Substitutions in a minibinder against a polyketide cyclase

The target was the polyketide cyclase / dehydrase and lipid transport protein from Actinomycetes, or possibly one domain of it.

Target sequence: MPDIDVVDSTWICARPAVVAAMVADPVNWRRWWPELDLLPDEWRGDRGMRWTVRADSSGNSGSMEVWLEPALDGVVLHYFLRLDAAGGRPMTRRRRVRLSDVHRRRAKRSFWALADQLDPGRWTRVGAPRG

Starting binder: SAREEAREIIEKFRKKFEKLREVIEKLRDELETREEKKAFFSKMVDELVKIERKFRREMAEVVAAAKDPDEAEEFRELAREVMEEAAYRVFSRP

The predicted pose of the binder on its target:
């Protein structure tokens, strides 16, 4: 089990191809994940993409994936980040949970920003979620 | 009235969407592998779609019972808003 193990899902009111194009654009990776040193690993068209994570800000490394699943009138963006600490030394459970949550929240802010970009005014219609 | 029925249907289905959100929140941290997580979230998306289809079916009856075309469109818009809210909330974490 990786030291950092993030899973997150965000529904976006946009066509899968539109979201996939945004995910595949390296300009967006630098905006969304400025703390990650990413190497594209596999492009899956409208289904998303995988990356090798060469390092985060603390030197952790591993893999990242976006999987896009069409649903309702939009797409669910499923996000996976799996990192291990350098040096092979396992983290405590408490530290793993805390650091995973830090990574999850940073990524989630970017996915809400993407949702706002592709569905302008969504919060006028449905109200902003807390957190 | 059709309006009263619409409110009752919306409240019933908001509760169903909230229950689905609770199931997702409770169970996501019990999964270990990427494959288990993908299977779980795919199943949760399938459940969301099933609930949505039932909701649309019940709301279609209320739309048909609306007093005029303006009220029918209002009910369609309410249904759309409820589904967008559910889609954005069901997978949300604080």
């Amino acid at each position: 089990m990786p030291d950092i193990d993030v899973v997150d899902s965000t529904w976006i009111c946009a066509r899968p191809a539109v979201v996939a194009a945004m995910v595949a654009d390296p300009v967006n990776w630098r905006r969304w994940w400025p703390e990650l040193d990413l190497l594209p690993d596999e492009w899956r068209g409208d289904r998303g993409m995988r990356w090798t994570v060469r390092a985060d800000s603390s030197g952790n490394s591993g893999s990242m994936e976006v999987w896009l699943e069409p649903a309702l009138d939009g797409v669910v963006l499923h996000y996976f980040l799996r990192l291990d600490a350098a040096g092979g030394r396992p983290m405590t459970r408490r530290r793993r949970v805390r650091l995973s949550d830090v990574h999850r929240r940073r990524a989630k802010r970017s996915f809400w920003a993407l949702a706002d970009q592709l569905d302008p005014g969504r919060w006028t219609r449905v109200g902003a979620p807390r957190g | 009235s059709a309006r009263e029925e619409a409110r009752e249907i919306i409240e019933k289905f908001r509760k169903k969407f909230e229950k689905l959100r609770e199931v997702i929140e409770k169970l996501r941290d019990e999964l270990e592998t990427r494959e288990e997580k993908k299977a779980f979230f795919s199943k949760m998306v399938d459940e969301l779609v099933k609930i949505e289809r039932k909701f649309r079916r019940e709301m279609a009856e209320v739309v048909a019972a609306a007093k005029d075309p303006d009220e029918a469109e209002e009910f369609r818009e309410l249904a759309r808003e409820v589904m967008e809210e559910a889609a954005y909330r069901v997978f949300s974490r604080p």

All structures and binding outcomes here were computed, with no affinity measurements behind them.

Mutant 1. The binder's third helix changed from E to K at position 81, Y to K at 88 and R to K at 89. Y88 had packed against target W11, W112 and R122 and hydrogen-bonded to D119; the others had made little contact. The predicted loss was large. No reliable complex emerged, plausibly because the tyrosine was gone, although the added positive charge may have contributed.

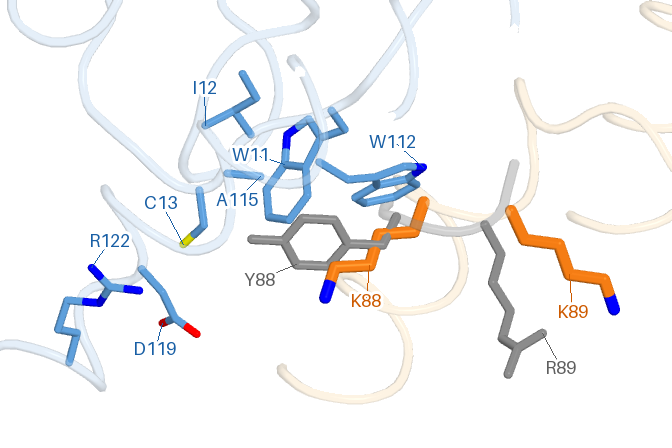
Y to K at 88 and R to K at 89 near target W11, W112 and D119, with old side chains gray, new ones orange and target residues blue. Each close-up shows one of several predicted models, with close polar atoms joined by dashes; the text follows the consensus of the predictions, so the two can differ.

Mutant 2. The substitutions were F to M at position 41, V to I at 49 and F to A at 91. F41 had rested on target V7, S9 and H78, F91 on S9 and V76, and V49 had grazed L72. Predicted binding was far weaker, with no dependable placement. Removing two rings from the target's strands together may have cost too much packing.

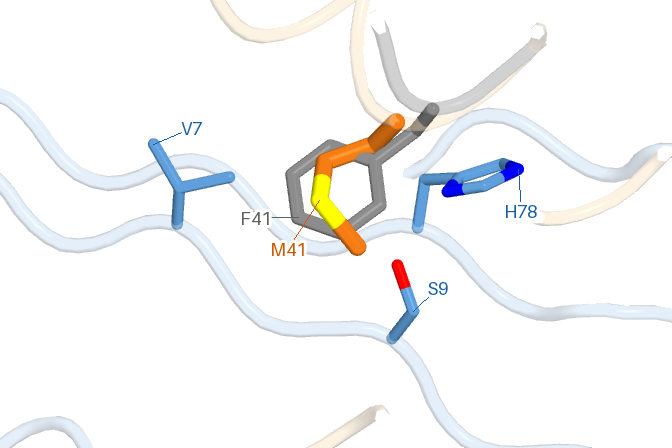
F to M at 41, beside target V7, S9 and H78.

Mutant 3. S to Y at position 42 accompanied A to G at 87. S42 had hydrogen-bonded to target E69, and A87 had touched target W11. The calculation strongly disfavored the pair and left the binding mode uncertain. Tyrosine may have crowded the interface, or glycine loosened helix 3.

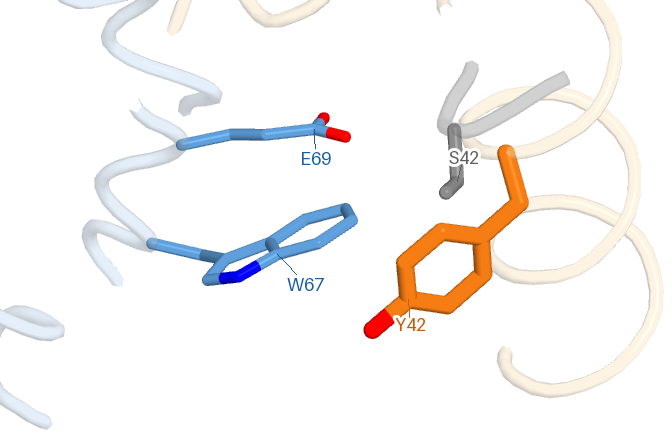
S to Y at 42, overlaid on the parent's pose near target W67 and E69.

Mutant 4. This combined V to K at position 45, E to I at 85 and A to E at 87, which had touched target E69, V126 and W11, respectively. Predicted binding was reduced. I85 kept its contact, while K45 and E87 formed salt bridges with target E69 and R122. Burying charges, with E87 close to target D73, may have outweighed those bridges.

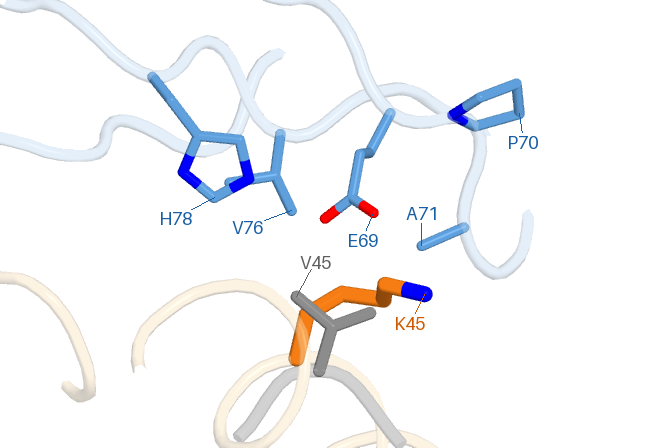
V to K at 45, with target E69, A71 and V76.

Mutant 5. F to W at position 41 was paired with E to D at 81. F41 had contacted target V7, S9 and H78, while E81 had brushed R125 and V126. A predicted loss followed. W41 kept V7 and S9 but lost H78, and D81 had no stable partner. The larger ring perhaps fitted the sheet less well.

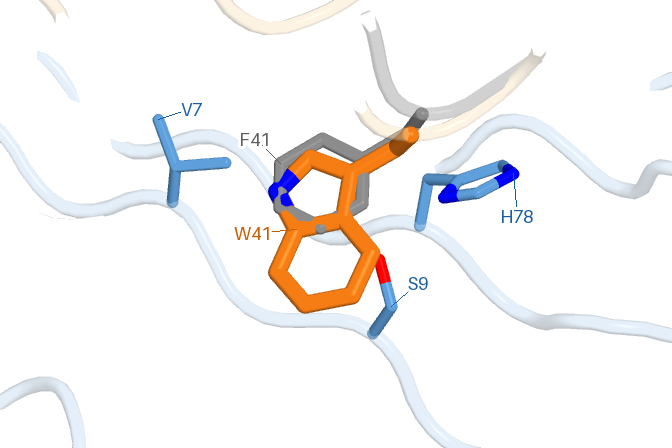
F to W at 41, beside target V7, S9 and H78.

Mutant 6. The sole substitution was Y to E at position 88, where the ring had met target W11, W112 and R122 and the residue had hydrogen-bonded to D119. Predicted binding fell sharply, and the binder could not be placed reliably. Glutamate presumably sacrificed aromatic packing while bringing negative charge toward D119.

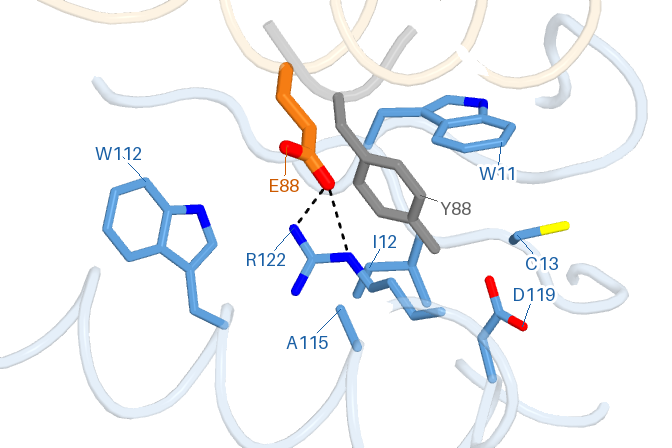
Y to E at 88, among target W11, W112, D119 and R122.

Mutant 7. The binder received E to I at position 84, Y to D at 88 and F to I at 91. E84 had formed a salt bridge with target R125, Y88 had occupied the site around W11, and F91 had covered S9 and V76. This mutant was heavily disfavored by the calculation, yielding no trustworthy complex. Given mutant 6, an acid at 88 might alone have sufficed.

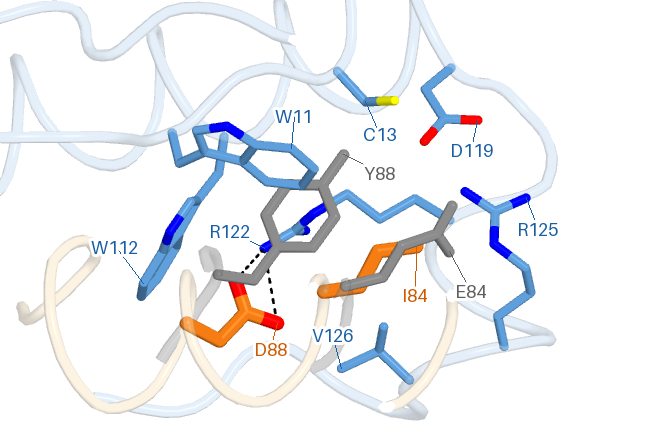
Y to D at 88 and E to I at 84, with target W11, D119 and R125.

Mutant 8. L to A at position 48 and E to L at 52 altered two helix 2 residues that had leaned on the target's loop residue L72. Predicted binding was much weaker, and the arrangement was unresolved. Leucine one turn along apparently could not replace L48, though neither substitution was tested alone.

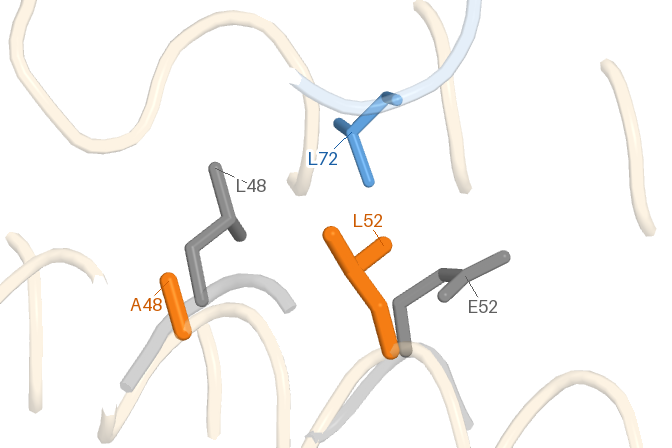
L to A at 48 and E to L at 52, overlaid on the parent's pose by target L72.

Mutant 9. R to L at position 34 replaced a helix 2 arginine that had paired with target E65 and touched F80, while lying near R50. The result was a large predicted gain. L34 packed against target F80 and R82. Nonpolar contact and relief from R50 repulsion were probably worth more than the salt bridge. This mutant replaced the starting design as the parent.

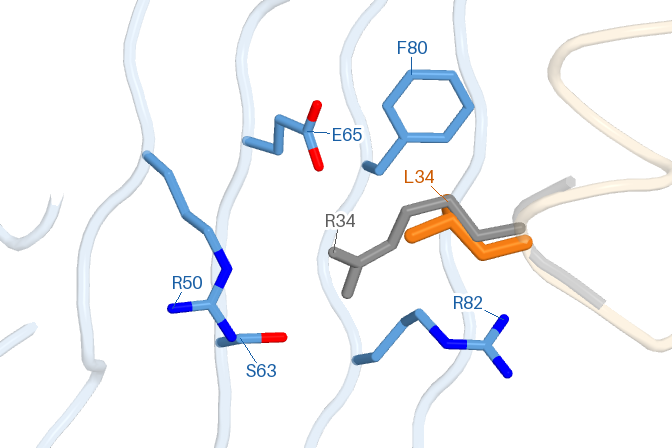
R to L at 34, with target R50, E65, F80 and R82.

Mutant 10. K to D at position 37 came with K to G at 38. K37 had bridged to target D5 and touched V7; K38 had bridged to E65 and lain against W67 and F80. Predicted binding was greatly reduced, with no convincing pose. Likely causes included repulsion from D5, lost lysine packing and a helix weakened by glycine.

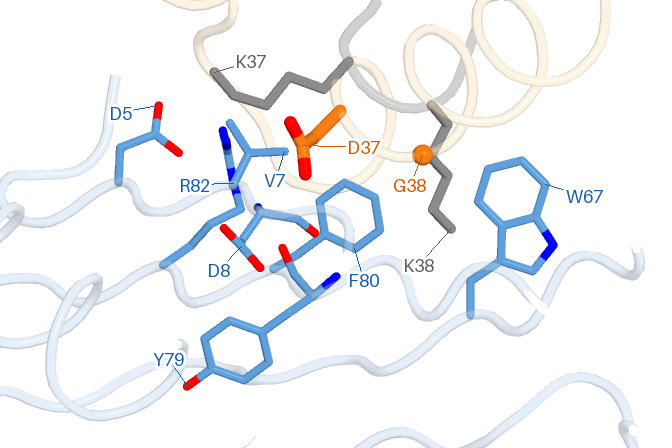
K to D at 37 and K to G at 38, overlaid on the parent's pose near target D5, W67 and F80.

Mutant 11. R to W at position 56 changed a helix 2 residue that had only just reached target D73. The calculation disfavored it. W56 found no lasting contact; a positive charge may have suited that acidic neighbor better, but the contacts explained little.

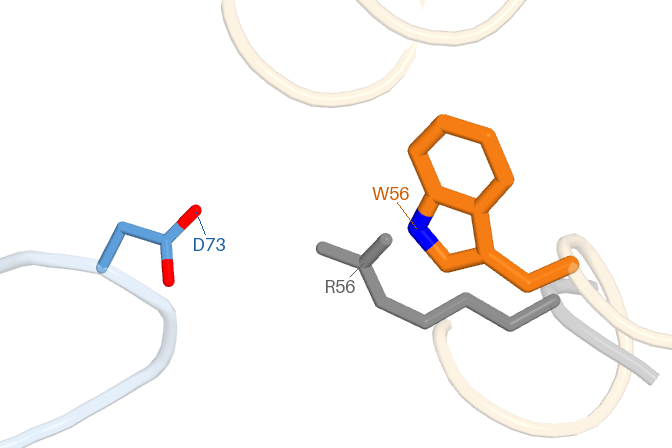
R to W at 56, near target D73.

Mutant 12. The substitutions were K to A at position 37, A to I at 87 and P to A at 94. K37 had engaged target D5 and V7, A87 had touched W11, and P94 had grazed G131. There was a large predicted loss. A37 touched target F80 and I87 added L72, but binder L48 and M83 lost L72, and Y88 lost W112. The missing D5 salt bridge and crowding near L72 were both plausible causes.

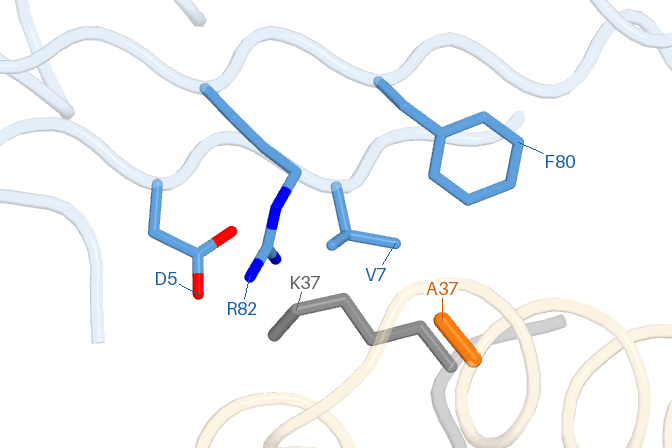
K to A at 37, with target D5, V7, F80 and R82.

Mutant 13. E to A at position 77 accompanied R to Y at 93. E77, in helix 3, had lacked a steady partner, while R93, in the tail, had pressed against the like-charged target R104. Predicted binding was improved. A77 remained off the interface, Y93 skimmed target D8, S9, K108 and W112, and binder Y88 traded W112 packing for a hydrogen bond to the target's C13 backbone. Less repulsion at the tail may have helped. Both substitutions passed into the parent.

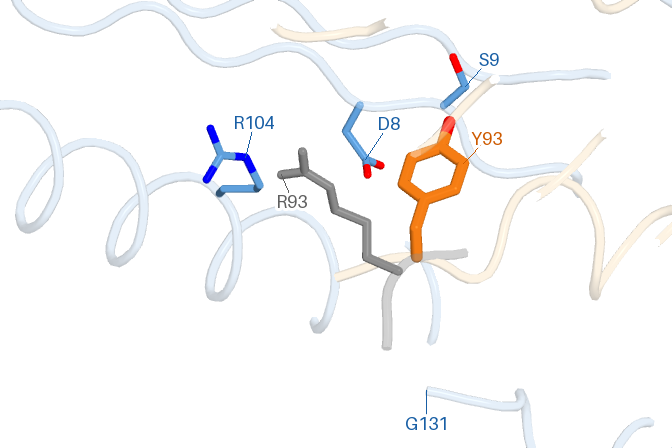
R to Y at 93, near target D8, S9 and R104.

Mutant 14. This carried F to L at position 41, E to G at 52 and P to N at 94. F41 had contacted target V7, S9 and H78, E52 had touched L72, and P94 had brushed R104 and R105. Predicted binding was stronger. L41 sat against target H78 and F80, while G52 and N94 made only glancing contacts. Binder S42 regained a hydrogen bond to target E69, V49 reached A71, and R56 bridged to D73. Helix 2 may have seated better, though no single substitution could be credited. This became the parent.

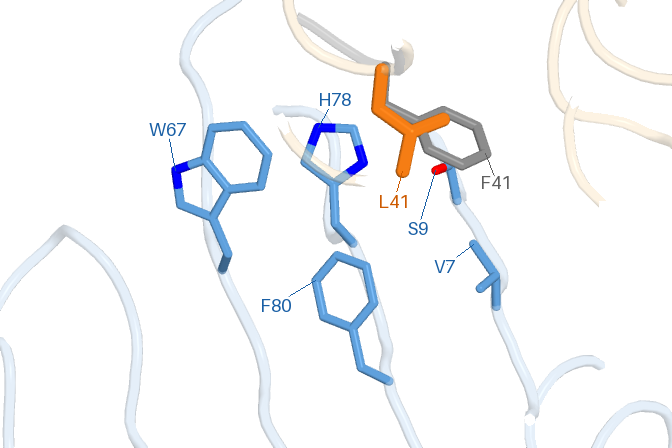
F to L at 41, with target V7, S9, H78 and F80.

Mutant 15. R to L at position 28 joined E to K at 32 and S to G at 92. R28, in helix 1, had touched target V7 near R104; among the loop residues, E32 had made a backbone hydrogen bond with target R82, and S92 had grazed K108 and W112. Predicted binding was essentially unchanged. L28 kept V7, K32 lost the R82 bond, and G92 gained a backbone bond with W112, so the effects possibly cancelled. The parent was retained.

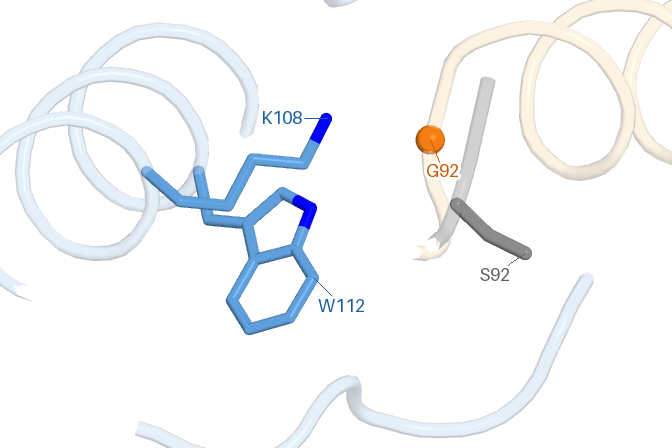
S to G at 92, beside target K108 and W112.

Mutant 16. The substitutions were R to I at position 56, M to A at 83 and A to L at 87. R56 had bridged to target D73, M83 had touched L72, and A87 had met W11. Predicted binding was weaker. I56 and A83 made no steady contacts, and L87 reached both W11 and L72 while binder L48 lost L72. The added bulk apparently failed to repay the lost interactions.

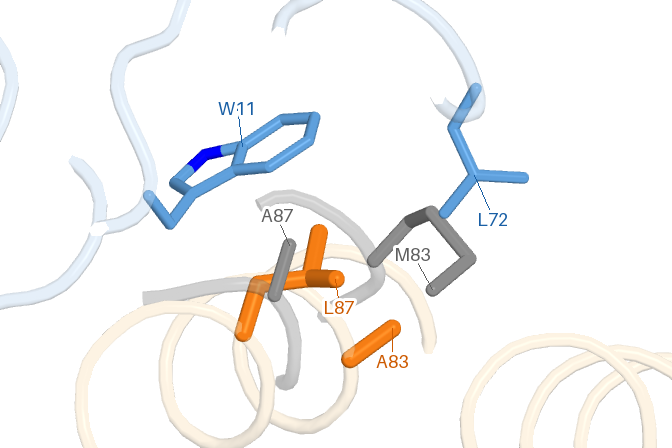
A to L at 87 and M to A at 83, with target W11 and L72.

The best design was mutant 14, with a large predicted gain over the start. Its new residues were L34, L41, G52, A77, Y93 and N94.

Final binder: SAREEAREIIEKFRKKFEKLREVIEKLRDELETLEEKKAFLSKMVDELVKIGRKFRREMAEVVAAAKDPDEAEEFRALAREVMEEAAYRVFSYN

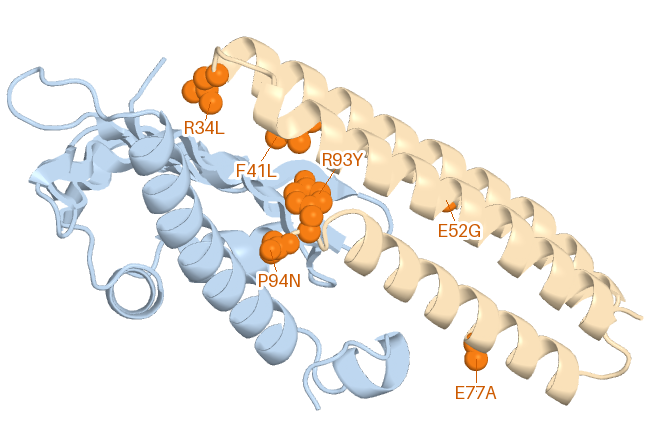
The final complex, with the target pale blue, the binder pale orange and side chains that differ from the start as orange spheres.

Against this target, the predictions favored tyrosine at binder position 88, packed among target W11, W112 and R122 and hydrogen-bonded to D119. They also favored leucine over arginine at 34, beside target F80, and arginine over tryptophan at 56, facing target D73. Single substitutions supported these three choices.

Less directly, the predictions favored leucine at 41 and phenylalanine at 91 on the target's sheet, lysines at 37 and 38 opposite target D5 and E65, serine at 42 and valine at 45 beside target E69, and nonpolar residues at 48 and 83 around target L72. Alanine appeared safest at 87, since every mutant that replaced it was disfavored, although each carried other substitutions. The calculations argued against charged residues at 88 and, more tentatively, against arginines close to target R50 or R104. New salt bridges did not guarantee a predicted gain.